Engineer: This site on the DUF4145 domain-containing protein from Ligilactobacillus salivarius mixes hydrophobic helix surfaces with charged side chains. A nanobody has to cover the first without burying the second unpaired.

The target sequence is MKDKTNYCYNRARTYLYEAQRGIEFVMSGDENRGELILNTLIRVGKAEARNEVGIKEYNEMLEKINTYAVEDHDLIDKLVRIRNCSRNYLNHASLKDF

The starting nanobody is EVQLLESGGGLVQPGGSLRLSCAASGFTFSKYIMSWVRQAPGKGPEWVSGIIHIDDEAYYARSVEGRFTISRDNSKNTLYLQMNSLRAEDTAVYYCAKERIIAINGRTRRLSHRGQGTLVTVSS

Here is the predicted structure of the unmutated complex.
């Protein structure tokens, strides 16, 4: 059980880090690298959702990410929503501590 | 119509400080990414800093990080750039920009409106 929780925590940190990198690329004028990061996060998120490996809260995070992917949002808006969603997951996981 | 008016530029010694302002009108200021872009003589434009409207998170070029601070006051429709520890290489015309990043025909495009700029000269 702790192994699955650690997996989800580390994956959420990866989503947070990569979404933040994507935002920084877009803000500094490199929309193409930002878009590549977004597309990778969406592709990996769909694959992880199909495998249903995570704990409940992590699977809920993945569902939000997949929803953002199909909604009519700007590139920066999608990246920010993924970053915030991942940050929220990590904040709640840290408060539980176990 | 979108209007952006930069001010606060001038001549300053190395190590000095300057605060730029950008008065915005003709759009809902709080709903857009705002940025500062600078252009040194004989060089292309360089992105300096930006602030995201969703959460007011600020982003900086590495060349200015730790020295410059972007901020905005939505009640005054004004964007700011506090510039500290100025160096000769900071000499440029500084532009305020309203940014949109949208998909047109399946391609991501940056649409930017800029003001006329304000000149910052850092010299002894």
């Amino acid at each position: 059980m702790k192994d699955k929780t650690n997996y989800c925590y580390n994956r959420a940190r990866t989503y947070l880090y990569e979404a933040q990198r994507g935002i920084e690329f877009v803000m500094s004028g490199d929309e193409n690298r930002g878009e590549l990061i977004l597309n990778t996060l969406i592709r990996v998120g769909k694959a992880e959702a199909r495998n249903e490996v995570g704990i409940k809260e992590y699977n809920e995070m993945l569902e939000k990410i997949n929803t953002y992917a199909v909604e009519d949002h700007d590139l920066i808006d999608k990246l920010v929503r993924i970053r915030n969603c991942s940050r929220n997951y990590l904040n709640h996981a840290s408060l539980k501590d176990f | 119509e979108v209007q952006l008016l930069e001010s606060g530029g001038g001549l300053v010694q190395p190590g000095g400080s300057l605060r730029l302002s950008c008065a915005a009108s003709g759009f809902t200021f709080s709903k857009y990414i705002m940025s500062w872009v600078r252009q040194a003589p004989g060089k292309g434009p360089e992105w300096v800093s930006g602030i995201i409207h969703i959460d007011d998170e600020a982003y900086y070029a590495r060349s200015v990080e730790g020295r410059f601070t972007i901020s905005r006051d939505n009640s005054k429709n004004t964007l700011y750039l506090q510039m500290n520890s100025l160096r000769a290489e900071d000499t440029a015309v500084y532009y305020c920009a309203k940014e949109r990043i949208i998909a047109i025909n399946g391609r991501t495009r940056r649409l930017s409106h800029r003001g006329q700029g304000t000149l910052v000269t850092v010299s002894s």

How do they meet?

Analyst: All structures and binding outcomes here come from predictions, not measurements. Numbering is sequential along each chain, without an antibody scheme. The binder's CDR1 Ile33 and framework Trp47 rest on target Met27. CDR2 reaches from there to target Arg83, while CDR3 covers target Val26, Glu31 and Leu75.

Engineer: What about changing the binder's isoleucine 101 to phenylalanine and threonine 108 to tyrosine, both in CDR3?

Analyst: Ile101 lies against target Val26, Glu31 and Leu75, while Thr108 touches target Glu31 and hydrogen-bonds to Glu35. The variant is a better predicted binder and becomes the current lead. Phe101 meets target Val26, Asp74 and Ile76; Tyr108 rests on target Glu35 and Leu75 and hydrogen-bonds to Lys78. Broader coverage may help, but neither substitution can take the credit alone.

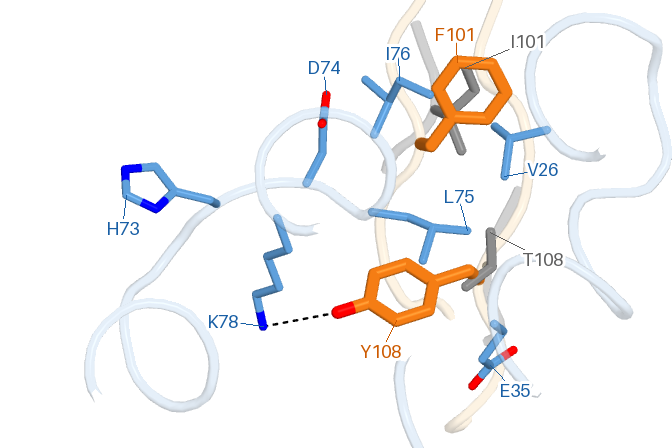
Isoleucine 101 to phenylalanine and threonine 108 to tyrosine, with old side chains gray, new ones orange, and target residues including Val26, Glu35 and Lys78 blue. In every panel, a dashed line is a polar contact in that particular model; the discussion ignores those that don't recur across predictions.

Engineer: And glycine 106 to asparagine?

Analyst: This CDR3 glycine only grazes target Glu35. Predicted affinity is essentially unchanged, so the lead stays. Asparagine is just as peripheral, which probably explains it.

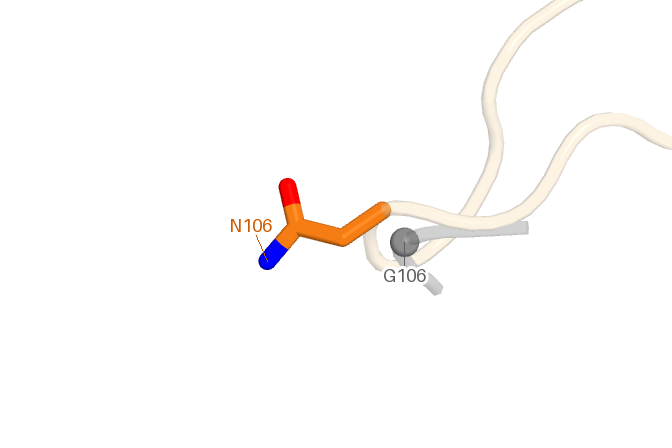
Glycine 106 to asparagine, with no target residue close enough to draw.

Engineer: What does tyrosine 108 to lysine do?

Analyst: The tyrosine spans target Glu35, Leu75 and Lys78. The modelled interaction gets weaker, and Tyr108 stays. No reliable pose emerges, but losing the ring and bringing a positive charge near target Lys78 could both hurt.

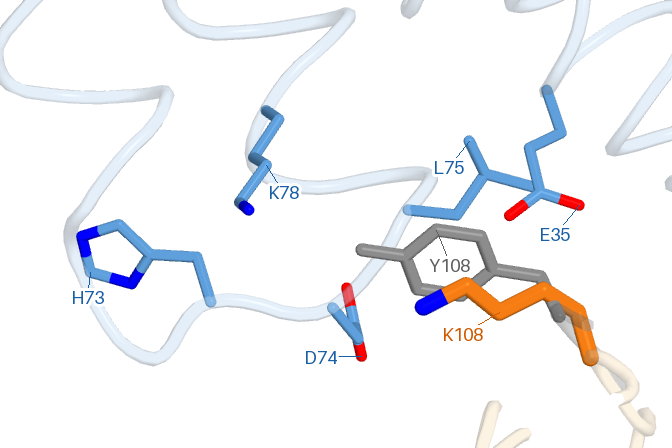
Tyrosine 108 to lysine, beside target Glu35, Leu75 and Lys78.

Engineer: How about arginine 100 to serine with arginine 110 to histidine?

Analyst: In CDR3, Arg100 brushes target Asp74, whereas Arg110 hydrogen-bonds to target Glu31 and the backbone of Val26 and Met27. This pair comes out behind in the prediction and is dropped. Ser100 remains marginal, His110 hardly reaches target Glu31, and binder Tyr108 loses its backbone hydrogen bond to target Glu35. Histidine is probably too short to replace arginine's bonds.

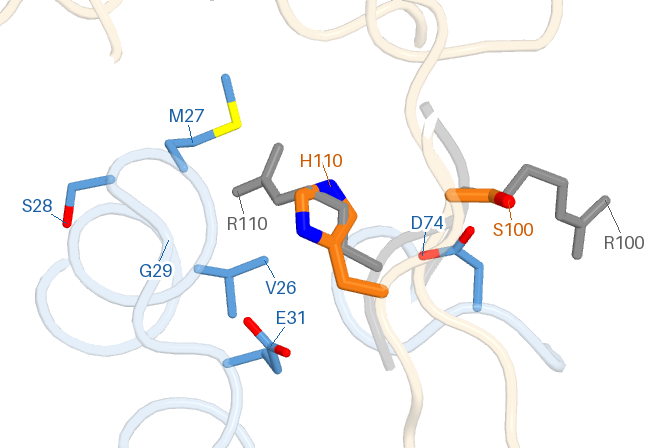
Arginine 100 to serine and arginine 110 to histidine, with target Val26, Met27, Glu31 and Asp74.

Engineer: Take phenylalanine 101 to isoleucine with arginine 110 to proline.

Analyst: Phe101 contacts target Val26, Asp74, Leu75 and Ile76, and Arg110 holds the target backbone. Predicted affinity decreases sharply, so neither is kept. The binder cannot be placed with confidence. I suspect proline, which removes hydrogen-bond donors and constrains the loop.

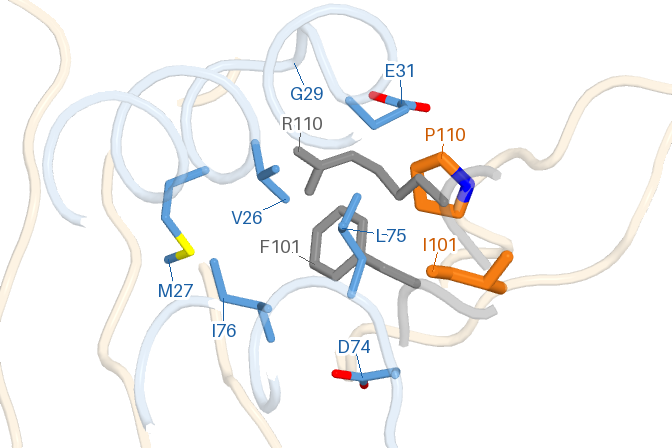
Phenylalanine 101 to isoleucine and arginine 110 to proline, overlaid on the earlier pose near target Val26, Glu31 and Leu75.

Engineer: In CDR2, what about glycine 50 to glutamate with isoleucine 51 to threonine?

Analyst: Both original residues just skim target Met27. The variant is a much poorer predicted binder, and the lead holds. Its pose is uncertain. Glutamate may force bulk and charge into a tight space, though threonine could contribute too.

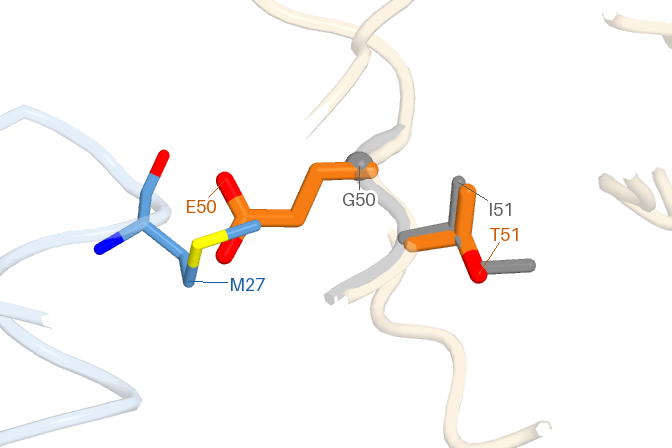
Glycine 50 to glutamate and isoleucine 51 to threonine, overlaid on the earlier pose beside target Met27.

Engineer: And arginine 100 to serine alone?

Analyst: Arg100 makes only glancing contact with target Asp74. The prediction comes out about level, and arginine stays. Serine's contact is equally faint, which points to His110 as the liability in the earlier pair.

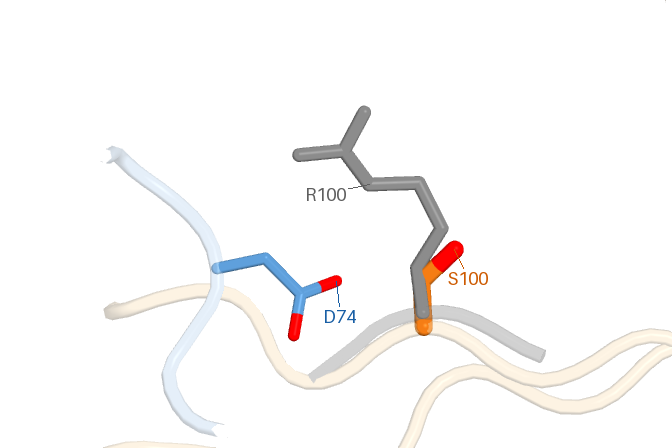
Arginine 100 to serine, near target Asp74.

Engineer: What happens with glutamate 57 to aspartate?

Analyst: This CDR2 glutamate forms salt bridges with target Arg83 and Arg87. The modelled interaction holds roughly steady, leaving the lead unchanged. The shorter acid still pairs with Arg83, suggesting that the Arg87 bridge is dispensable.

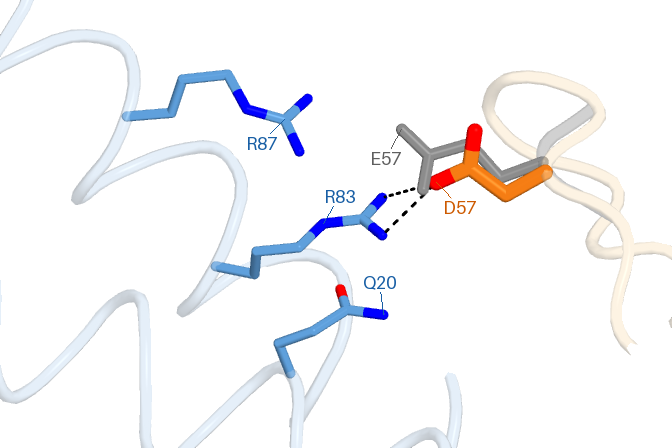
Glutamate 57 to aspartate, with target Gln20, Arg83 and Arg87.

Engineer: Consider isoleucine 52 to leucine with phenylalanine 101 to isoleucine.

Analyst: Ile52, in CDR2, sits on target Met27 and Val80, and Phe101 on target Val26, Asp74 and Ile76. Predicted affinity increases, making this the current lead. Leu52 adds target Ile23 and Ile76. Ile101 fits against target Val26, Glu31 and Leu75, and its backbone bonds to Asp74 and Leu75, although binder Arg110 loses its bond to target Met27. Either new shape may fit the hydrophobic surface better.

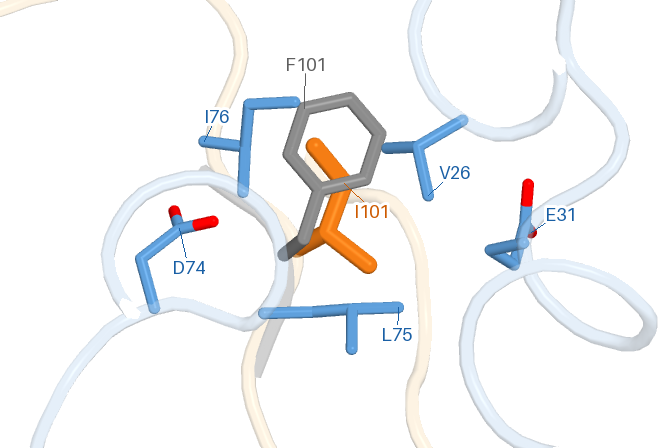
Phenylalanine 101 to isoleucine, among target Val26, Glu31, Asp74 and Leu75.

Engineer: From there, isoleucine 101 to phenylalanine with alanine 103 to threonine?

Analyst: Ile101 has the contacts just described, while Ala103 in CDR3 has no lasting partner. The variant falls behind in the prediction and is set aside. Phe101 trades side-chain contact with target Leu75 for Ile76, and binder Leu52 loses target Ile23. Thr103 stays unengaged, so the ring is the likelier cause.

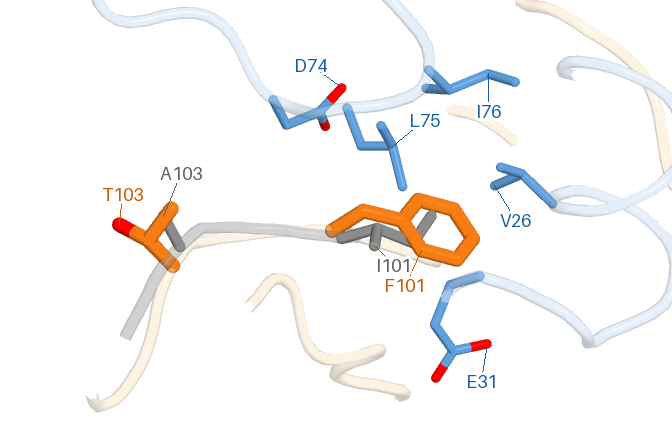
Isoleucine 101 to phenylalanine and alanine 103 to threonine, with target Val26, Leu75 and Ile76.

Engineer: What about leucine 52 to phenylalanine with glutamate 57 to glutamine?

Analyst: Leu52 nestles among target Ile23, Met27, Ile76 and Val80, and Glu57 pairs with target Arg83 and Arg87. The modelled interaction gets far weaker, so both originals stay. There is no dependable pose to inspect. The ring may crowd the patch, and neutral glutamine cannot form salt bridges.

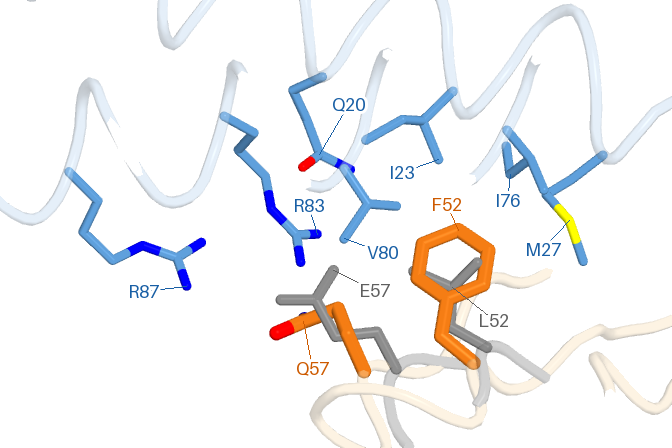
Leucine 52 to phenylalanine and glutamate 57 to glutamine, near target Met27, Val80, Arg83 and Arg87.

Engineer: How does tyrosine 59 to valine fare with isoleucine 102 to arginine?

Analyst: Tyr59, in CDR2, hydrogen-bonds to target Gln20 and covers Ile23, Glu24 and Met27; Ile102, in CDR3, grazes target Asp74. This is a poorer predicted binder and is not kept. Val59 retains the packing without the hydrogen bond, and Arg102 remains peripheral. Binder Arg100 gains a salt bridge to target Asp74, but contacts with target Ile23, Asn32 and Lys78 are lost elsewhere. Those scattered losses may outweigh the gain.

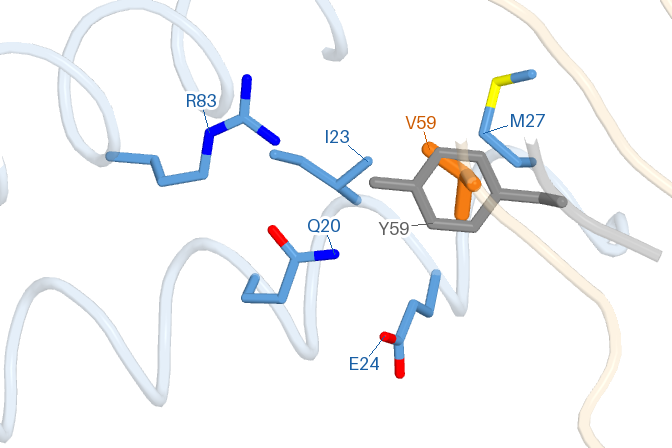
Tyrosine 59 to valine, beside target Gln20, Ile23, Glu24 and Met27.

Engineer: And arginine 100 to alanine with isoleucine 101 to phenylalanine?

Analyst: Arg100 scarcely meets target Asp74, while Ile101 rests on target Val26, Glu31 and Leu75. Predicted affinity decreases, and the lead stands. Ala100 is marginal too, and the Phe101 side chain again favors target Ile76 over Leu75. Since serine was tolerated at 100, I infer that this lead prefers isoleucine at 101.

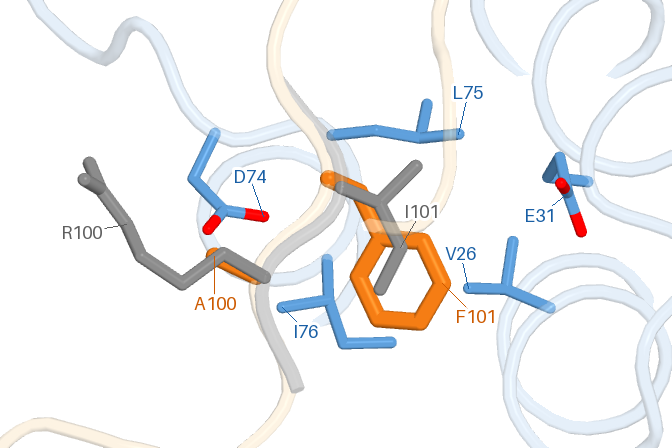
Arginine 100 to alanine and isoleucine 101 to phenylalanine, with target Val26, Asp74, Leu75 and Ile76.

Engineer: What of isoleucine 101 to arginine?

Analyst: The isoleucine touches the target's acidic Glu31 as well as Val26 and Leu75. Arginine comes out far behind in the prediction and is discarded. It forms a salt bridge with Glu31 and bonds to the Val26 backbone, but stops packing against Leu75. Binder Arg110 loses its own bond to target Val26, and binder Leu52 loses target Ile76. The new charge pair apparently cannot repay that disruption.

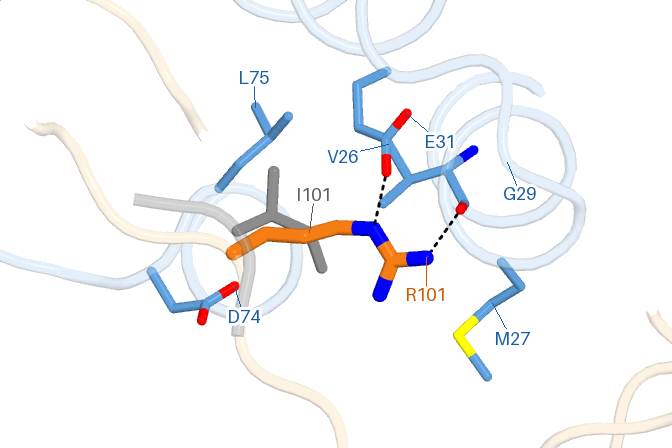
Isoleucine 101 to arginine, near target Val26, Glu31 and Leu75.

Engineer: Suppose we combine arginine 100 to threonine with tyrosine 108 to tryptophan.

Analyst: Arg100 skims target Asp74; Tyr108 lies on target Glu35 and Leu75 and hydrogen-bonds to Lys78. The modelled interaction weakens, so neither carries forward. Thr100 has no steady partner, and Trp108 adds target Asp74 but lacks the Lys78 bond. Other binder residues lose contacts with target Ile23, Glu31 and Asp77. Tyrosine's hydroxyl and smaller ring may suit this spot better.

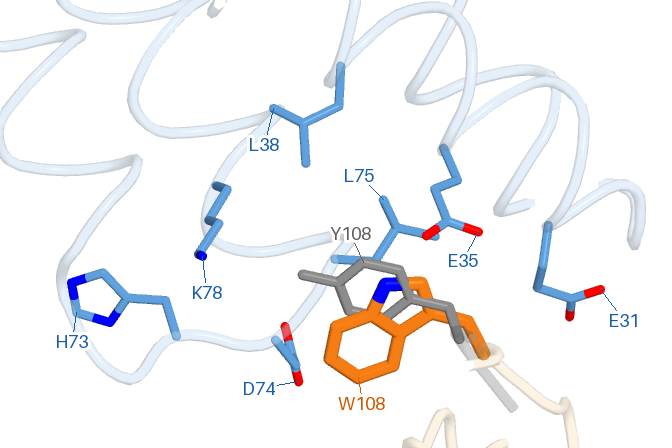
Tyrosine 108 to tryptophan, with target Glu35, Asp74, Leu75 and Lys78.

Engineer: What does isoleucine 51 to tryptophan do?

Analyst: Ile51 makes only faint contact with target Met27. The variant comes out ahead in the prediction and becomes the current lead. Trp51 hardly touches the target either. Binder Ile54 and Arg110 gain packing against target Ile76 and Glu31 respectively, while binder Leu52 loses target Ile23 and Val80, and binder His53 its bond to target Asp77. The loop may shift, but these contacts do not clearly explain the gain.

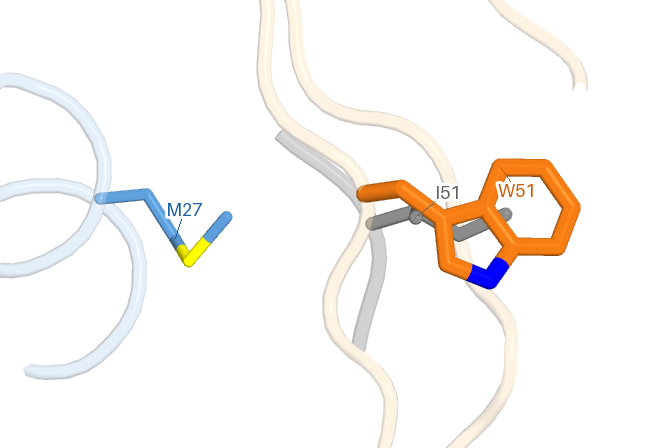
Isoleucine 51 to tryptophan, near target Met27.

Engineer: And leucine 52 to arginine with arginine 110 to lysine?

Analyst: Leu52 now rests on target Met27 and Ile76. Arg110 bonds to the target's Val26 backbone, touches Gly29 and forms a salt bridge with Glu31. Predicted affinity decreases steeply, and the lead is retained. No trustworthy pose results. Charge on the hydrophobic patch could be costly, as could lysine's more limited hydrogen bonding.

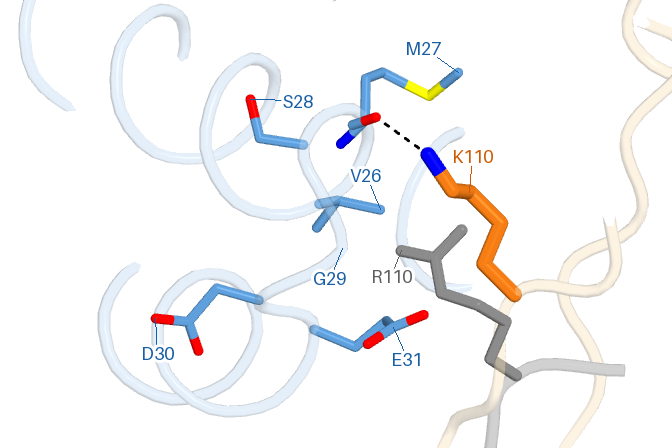
Arginine 110 to lysine, beside target Val26, Gly29 and Glu31.

Engineer: Which design ranks best overall?

Analyst: The one carrying isoleucine 51 to tryptophan, isoleucine 52 to leucine and threonine 108 to tyrosine. It is a far better predicted binder than the start, with a moderately confident interface.

Its sequence is EVQLLESGGGLVQPGGSLRLSCAASGFTFSKYIMSWVRQAPGKGPEWVSGWLHIDDEAYYARSVEGRFTISRDNSKNTLYLQMNSLRAEDTAVYYCAKERIIAINGRYRRLSHRGQGTLVTVSS

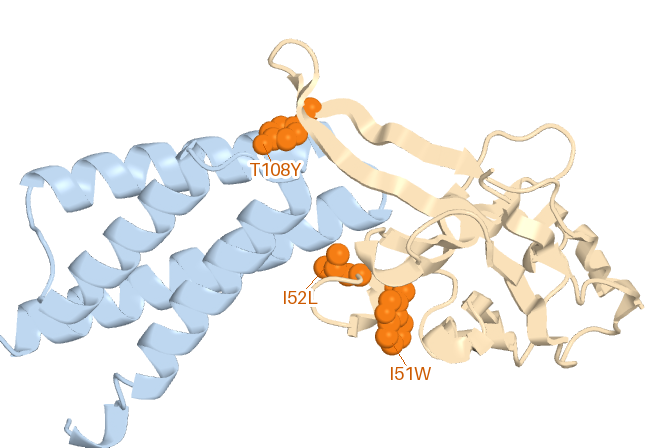
The whole final complex, with the target pale blue, the binder pale orange and side chains that differ from the start as orange spheres.

Engineer: So what does this target want from a binder?

Analyst: The predictions favor a hydrophobic center with polar partners around it. Binder Ile33, Trp47, Leu52, Ile54 and Tyr59 cover the surface around target Met27 and Ile76, and acids at binder positions 55 and 57 pair with target Arg83. In CDR3, they favor isoleucine at 101 against target Val26 and Leu75, tyrosine at 108 reaching target Lys78, and arginine at 110 engaging target Glu31 and the Val26 backbone. Tryptophan at 51 seems to help indirectly, while positions 100 and 106 tolerate some change.

They argue against arginine at 101, lysine at 108 and replacing Arg110. Less certainly, because those substitutions come in pairs, they also disfavor a ring or charge at 52, glutamate at 50, valine at 59, tryptophan at 108, and phenylalanine at 101 alongside Leu52.